A minibinder for the LubX U-box domain

The target was the U-box domain of LubX, an E3 ubiquitin-protein ligase from Legionella pneumophila: EIPDIFLCPISKTLIKTPVITAQGKVYDQEALSNFLIATGNKDETGKKLSIDDVVVFDELYQQIKVYNFYRKRE

The starting design was a helical minibinder of 92 residues: SSREMRRHINRIGANALRLVRLIAAGASNAEVYRAIRRVDRATRDAKAWIRREERAGRLSDEALVLVGDRDGLEASWNKARPLLLRGLAENQ

The two are predicted to dock like this:
């Protein structure tokens, strides 16, 4: 029941710290970093991606924090 | 805490969420570009509000902590915006 936009494509869990790529894909920072190390800088589709080419996306971070706060009530 | 500040931050976040949803849905480059422009406007509106409050002496130390100072609100977007524009150019 987590909205797809708040799920990391790699971990399949709620994003804690959103990072965004040039293609507009959003990942959890830690999950993406570990995955890129393990795959030799390949994303989940096999395309080249360096952690140096993503940025923390603070604009979405607040939305995730609010969602996570209300989710805990369950 | 400042309710007006939170409203500005939430407006930026709502537009950012819409942008990410459009990209995930495979929206056209034109639609994505327009959504980027909406985040631009929300960020500029928040900055203008902060400048107005600062000139009027209404910007408390607590509000400054929330924004990370008067330029902090744009810092993330100034990094993300050029990255996303490059991605649009590559996508054709």
């Amino acid at each position: 029941e987590i909205p797809d936009i708040f799920l990391c494509p790699i971990s399949k869990t709620l994003i804690k710290t959103p990072v965004i790529t040039a293609q507009g894909k959003v990942y959890d920072q830690e999950a993406l970093s570990n995955f890129l190390i393990a795959t030799g800088n390949k994303d989940e589709t096999g395309k080249k991606l360096s952690i140096d080419d993503v940025v923390v996306f603070d604009e979405l971070y607040q939305q995730i924090k609010v969602y996570n706060f209300y989710r805990k009530r369950e | 805490s400042s309710r007006e500040m939170r409203r500005h931050i939430n407006r930026i976040g709502a537009n950012a969420l819409r942008l990410v949803r459009l990209i995930a849905a495979g929206a056209s480059n034109a639609e994505v570009y327009r959504a980027i422009r909406r985040v631009d406007r929300a960020t500029r509106d928040a900055k203008a509000w902060i400048r107005r409050e600062e000139r009027a002496g209404r910007l408390s130390d607590e509000a400054l902590v929330l924004v990370g100072d008067r330029d902090g609100l744009e810092a993330s977007w100034n990094k993300a915006r050029p990255l996303l524009l490059r991605g649009l150019a590559e996508n054709q």

The site combined nonpolar target side chains, including I5, F6, I20, V26, V55, F57 and L60, with the acidic pair D58 and E59. Helix 1 of the binder met it through I12, A16, L17, V20, R21 and I23, and helix 3 through S76, W77, A80, L83 and L84. None of these binders was made or assayed; all structures and binding effects are predictions. Each variant was compared with its parent sequence, the best design up to that point.

1. W77K replaced a helix 3 tryptophan that lay against target F57 and E59 and formed a backbone hydrogen bond to E59. Predicted affinity fell. The lysine only grazed target D58, and the binder shifted, bringing its R6 to target Y70 while its V20 left target V26. A flexible, charged chain was probably a poor replacement for an aromatic ring beside target F57.

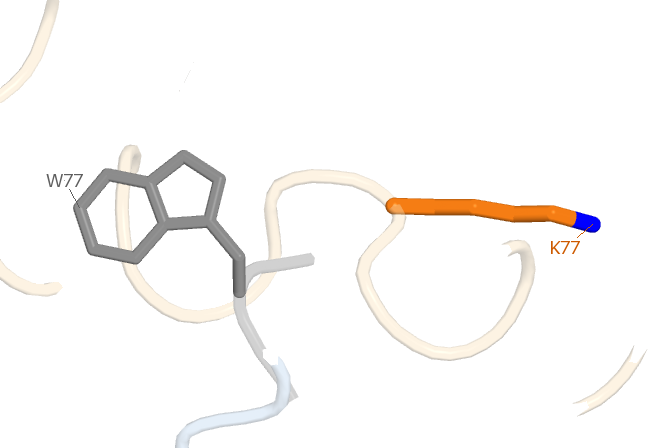
W77K, with the old binder overlaid on the new pose, the old side chain gray and the new one orange; target residues, blue in other close-ups, are too distant to appear. These views use one predicted model apiece and draw its polar contacts as dashes; the description keeps to bonds found in a majority of the models.

2. G13F+I23L+S76L+A80I altered both contacting helices. G13 had been at the edge of target E59 and Q63, I23 against target G24, and A80 against target F57, while S76 hydrogen-bonded to target E59 and the backbone of V56 and D58. The result was a large predicted loss. The binder could not be placed reliably, so its new contacts were unknown. The added bulk may have crowded the interface, but no single substitution could be blamed.

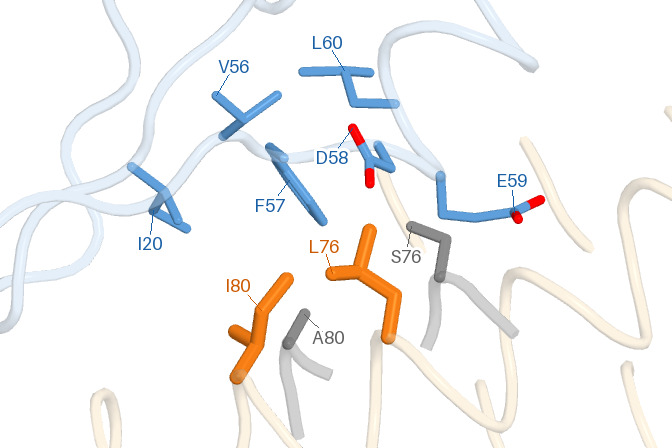
S76L+A80I, with the old binder overlaid on the new pose, near target I20, V56, F57, D58 and E59.

3. G87L added a side chain late in helix 3, where glycine had made marginal contact with target A22. This variant was expected to be a weaker binder. The leucine reached target Q23, but binder L83 lost target T21, suggesting that bulk at this edge disturbed the packing one turn away.

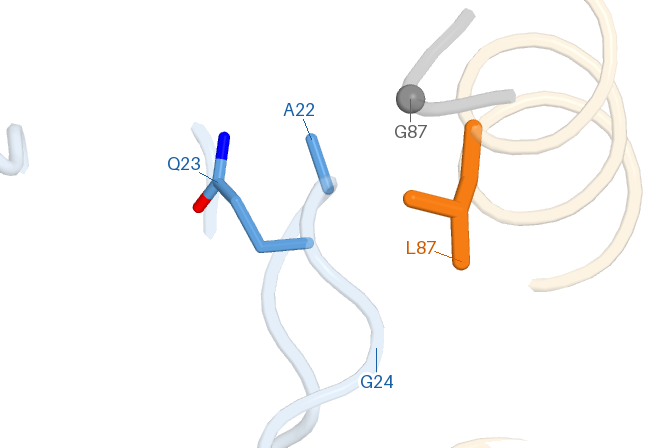
G87L beside target A22, Q23 and G24.

4. S76R exchanged the serine that hydrogen-bonded to target E59 and to the backbone of V56 and D58. Predicted affinity was essentially unchanged, and the parent sequence was retained. Arginine rested against target D58 without any of those bonds. Either they contributed little, or a positive charge near the acidic pair made up for them.

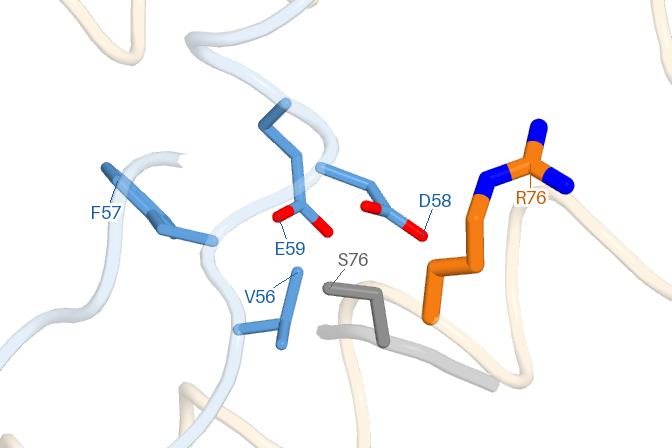
S76R with target V56, F57, D58 and E59.

5. A80V enlarged a helix 3 alanine that had rested on target F57. Predicted affinity rose, and the variant became the parent sequence. Valine kept that contact and also reached target I20 and V55. Binder L83 gained target I20, although binder W77 no longer lay against target E59. The two extra methyl groups probably filled nonpolar space that alanine had left open.

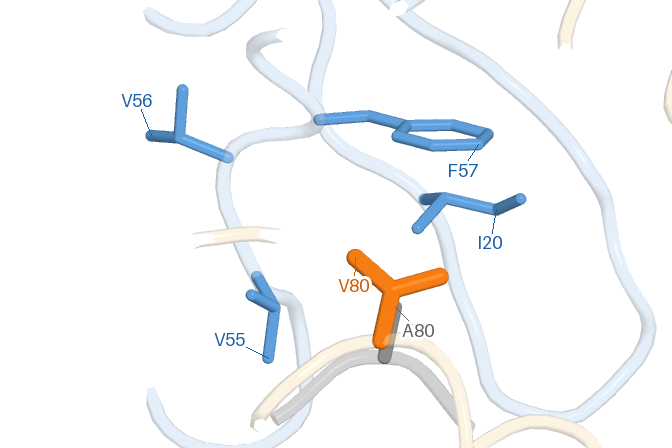
A80V among target I20, V55, V56 and F57.

6. V20I lengthened a helix 1 valine that touched target I5, V26, F57 and L60. A predicted loss followed. Isoleucine retained the other partners, but neither it nor binder L17 reached target L60. In this sequence, the added methyl group may have held helix 1 slightly away from a patch that valine already fitted.

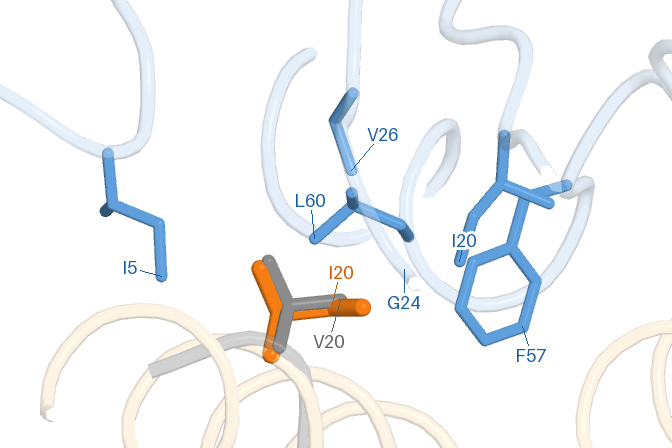
Binder V20I among target I5, V26, F57 and L60.

7. V39T+A48R+G72Q+P82A changed two positions in helix 2 and two in helix 3, none in consistent contact with the target. The combination lowered predicted affinity. Q72 brushed target D58, and binder L73 settled against D58 and E59. Meanwhile binder L17 lost target L60, binder V20 lost target I5, and binder S76 lost its bond to the target D58 backbone. The losses may have outweighed the gains, though their source was not isolated.

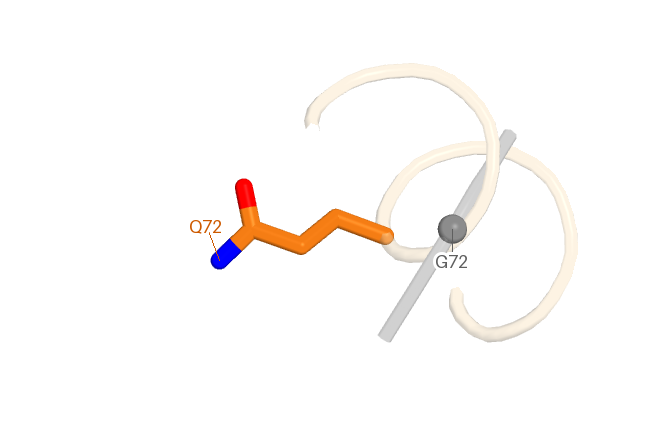
G72Q, with no target residue near enough to be shown.

8. G13L+R21G+K79I+L83F replaced the glycine bordering target E59 and Q63, the arginine on target I5, the lysine on target V55, and the leucine spanning target I20, T21, A22 and V55. Predicted affinity fell steeply, and no dependable arrangement of the complex emerged. Crowding at binder positions 13 and 83 was one possible cause; another was the new glycine, which removed a contacting side chain and could have loosened helix 1.

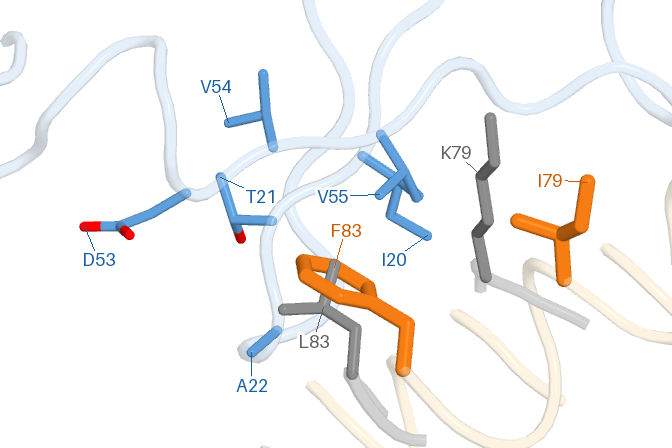
K79I+L83F near target I20, T21, A22 and V55.

9. V20I+V32I+G72Q+A75D combined two previously tried substitutions with two new ones. Of the old residues, only binder V20 had regular partners, target I5, V26, F57 and L60. The variant was expected to be a stronger binder, and all four substitutions were carried forward. Q72 hydrogen-bonded to target D58, and binder L73 lay against D58 and E59. Binder I20 kept only target V26 and F57, and binder L17 lost target L60. Since V20I alone had been unfavorable, the benefit plausibly came from helix 3 engaging the acidic pair. G72Q had also appeared in an unfavorable combination, however, and could not be given sole credit.

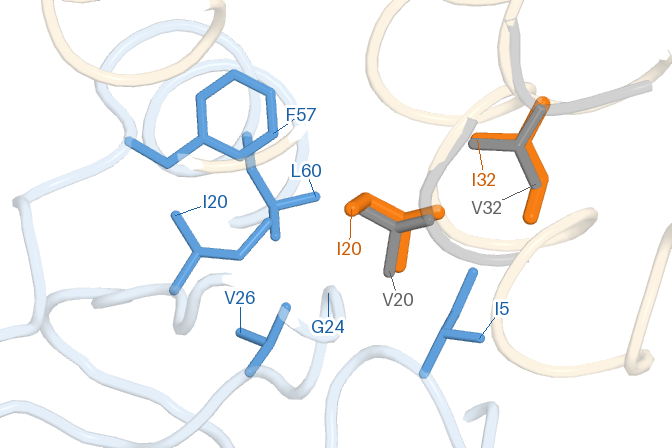
Binder V20I+V32I, with target I5, V26, F57 and L60.

10. E90N removed a negative charge near the end of helix 3, where glutamate had skimmed target Q23. There was no appreciable predicted gain or loss, and the substitution was not kept. Asparagine found no lasting partner, and binder I12 lost target E59. Position 90 appeared too peripheral to matter much.

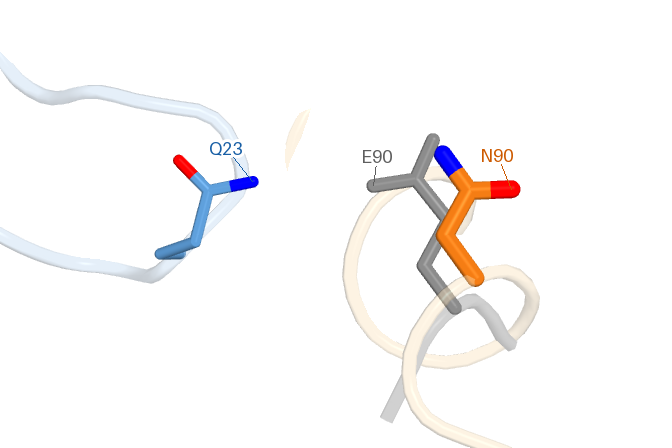
E90N near target Q23.

11. L17W+W77Y+V80I+G87M involved both contacting helices. L17 had touched target I5, F6 and Q63, W77 target F57, and V80 target I20, V55 and F57, while G87 just reached target A22. This variant was expected to be a much weaker binder, and its position on the target was uncertain. Three of the substitutions added volume, so overfilling was a reasonable explanation, although no contacts were available to confirm it.

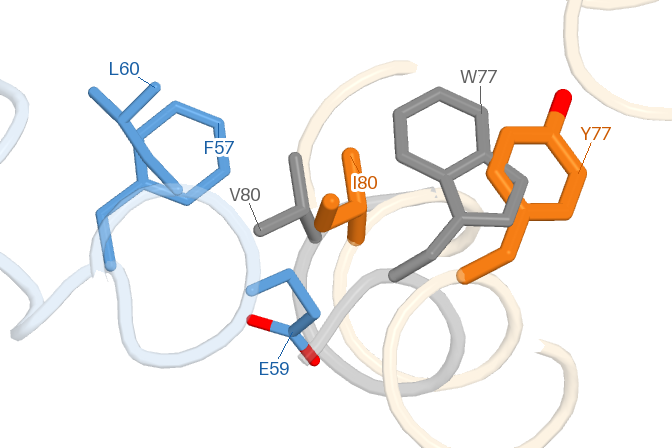
W77Y+V80I, with the old binder overlaid on the new pose, near target F57, E59 and L60.

12. N10R placed a positive charge in helix 1, where asparagine had lightly touched target Q62 and Q63. Predicted affinity stayed about level, and the parent sequence stood. Arginine made no persistent contact. Binder I20 gained target I5 while binder Q72 lost its bond to target D58, changes that may have been minor or offsetting.

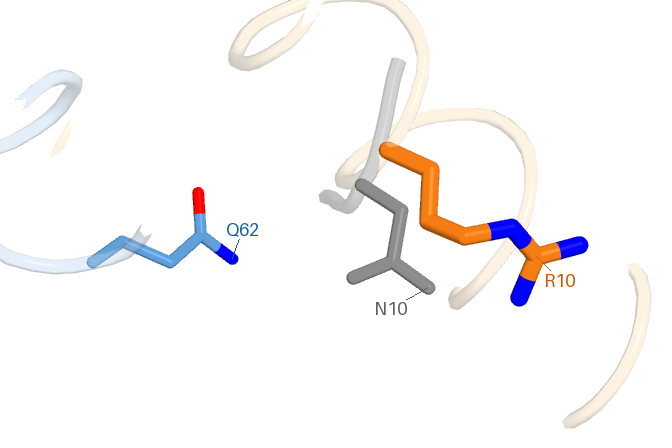
N10R near target Q62.

13. I9T+A16Y changed an isoleucine at the fringe of target Q62 and an alanine seated against target F57 and E59. The predicted loss was large. Tyrosine lay against E59 and hydrogen-bonded to it, but did not touch F57. Binder W77 also gained a backbone bond to target E59, whereas binder I20 traded target V26 for I5, binder I12 lost target E59, and binder Q72 lost its bond to target D58. The ring was probably too large for the space alanine had occupied, although I9T may have contributed.

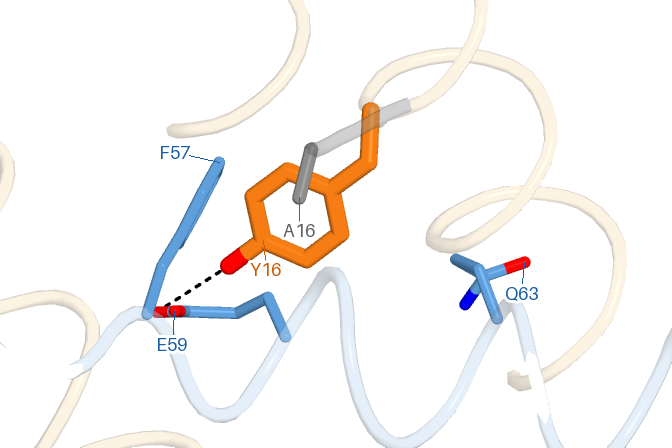
A16Y with target F57, E59 and Q63.

14. N10E+N78E introduced two acidic residues, the first where asparagine had grazed target Q62 and Q63 and the second at a position without a regular partner. Predicted affinity hardly moved, and neither was retained. The glutamates did not engage the target, and the other contacts held, as would be expected of side chains facing solvent.

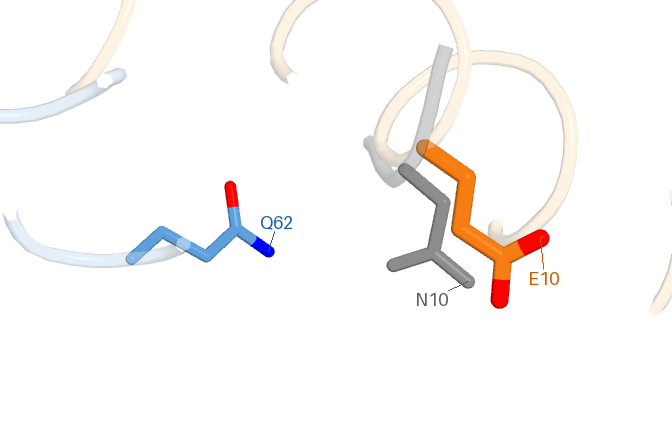
N10E near target Q62.

15. L73T+L84Y replaced two helix 3 leucines, the first lying against target D58 and E59 and the second against target I20. Predicted affinity dropped sharply. Threonine kept only target E59, and tyrosine still met target I20. In helix 1, binder A16 lost target F57 and E59 and binder I20 lost target V26, while binder R6 and I9 found target Y70 and V66, respectively. Together the substitutions seemed to unseat helix 1 from the nonpolar center of the site.

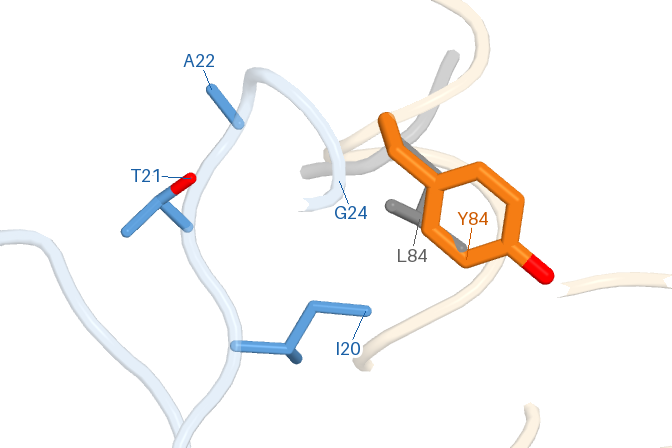
L84Y beside target I20, T21, A22 and G24.

16. M5L+Y33R changed one residue in helix 1 and one in helix 2, neither in sustained contact with the target. A slight predicted gain made this the parent sequence. The new residues also lacked steady partners, so the contacts did not explain the difference.

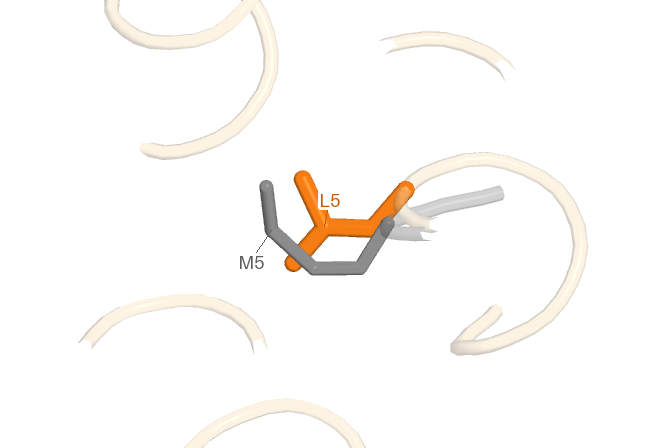
M5L, with no target residue near enough to be shown.

17. Q72K put lysine in place of the glutamine that hydrogen-bonded to target D58. The variant was expected to bind about as well as the parent sequence and was not adopted. Despite its opposite charge, lysine only brushed D58. Binder I20 took over target I5 from binder L17, and binder L73 gained target Q62. The hydrogen bond was apparently dispensable, or was offset by these adjustments and a loose electrostatic attraction.

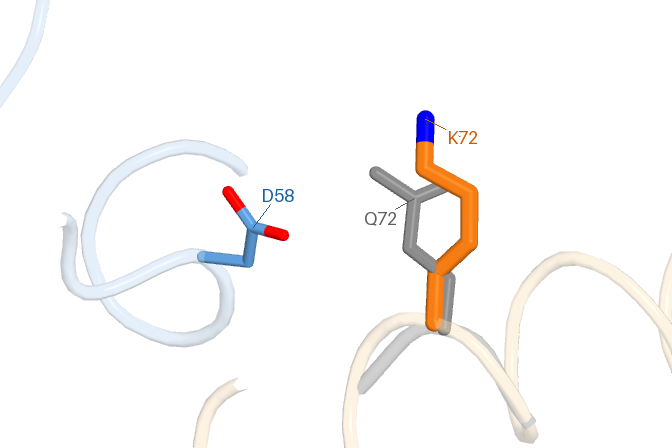
Q72K beside target D58.

The best design was variant 16, which carried M5L+V20I+V32I+Y33R+G72Q+A75D+V80 in place of the starting A80. Its interface was modelled with confidence, and it was expected to be a much stronger binder than the starting design.

Final sequence: SSRELRRHINRIGANALRLIRLIAAGASNAEIRRAIRRVDRATRDAKAWIRREERAGRLSDEALVLVGDRDQLEDSWNKVRPLLLRGLAENQ

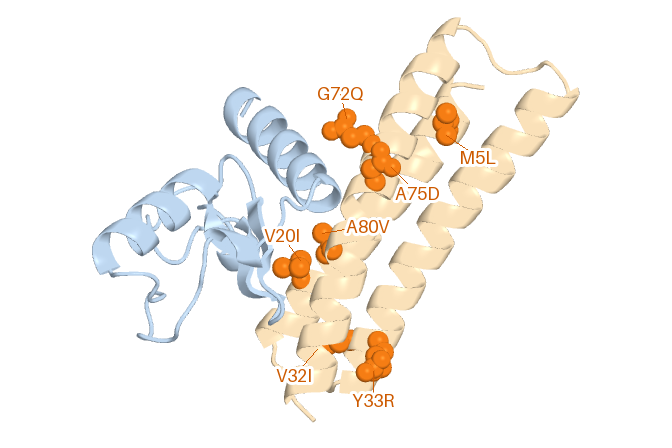
The final complex, with the target pale blue, the binder pale orange and the side chains that differ from the start shown as orange spheres.

The predictions favored closely fitted nonpolar side chains around target F57, which was enclosed by binder A16, I20, W77 and V80. Valine at position 80 gave the only predicted gain traceable to one substitution, extending the packing to target I20 and V55. Tryptophan was preferred to lysine at 77, and position 16 appeared to suit a small residue. At binder position 20, valine was preferred in the direct comparison, and isoleucine entered only alongside other changes. Leucines flanked this center, with binder L17 on target I5 and F6, and binder L83 and L84 on target I20.

At target D58 and E59, the favored arrangement combined packing by binder I12 and L73 with hydrogen bonds from binder Q72 and S76. A positive charge at 72 or 76 brought no predicted gain, and the changes at binder positions 10, 78 and 90 made little difference. The predictions disfavored leucine at 87 and combinations that put bulkier residues at binder positions 13, 16, 17, 83 or 84, or isoleucine at 80, although the members of those combinations were not examined singly. Overall, they favored a modest enlargement where nonpolar space remained, with both helices kept seated around target F57.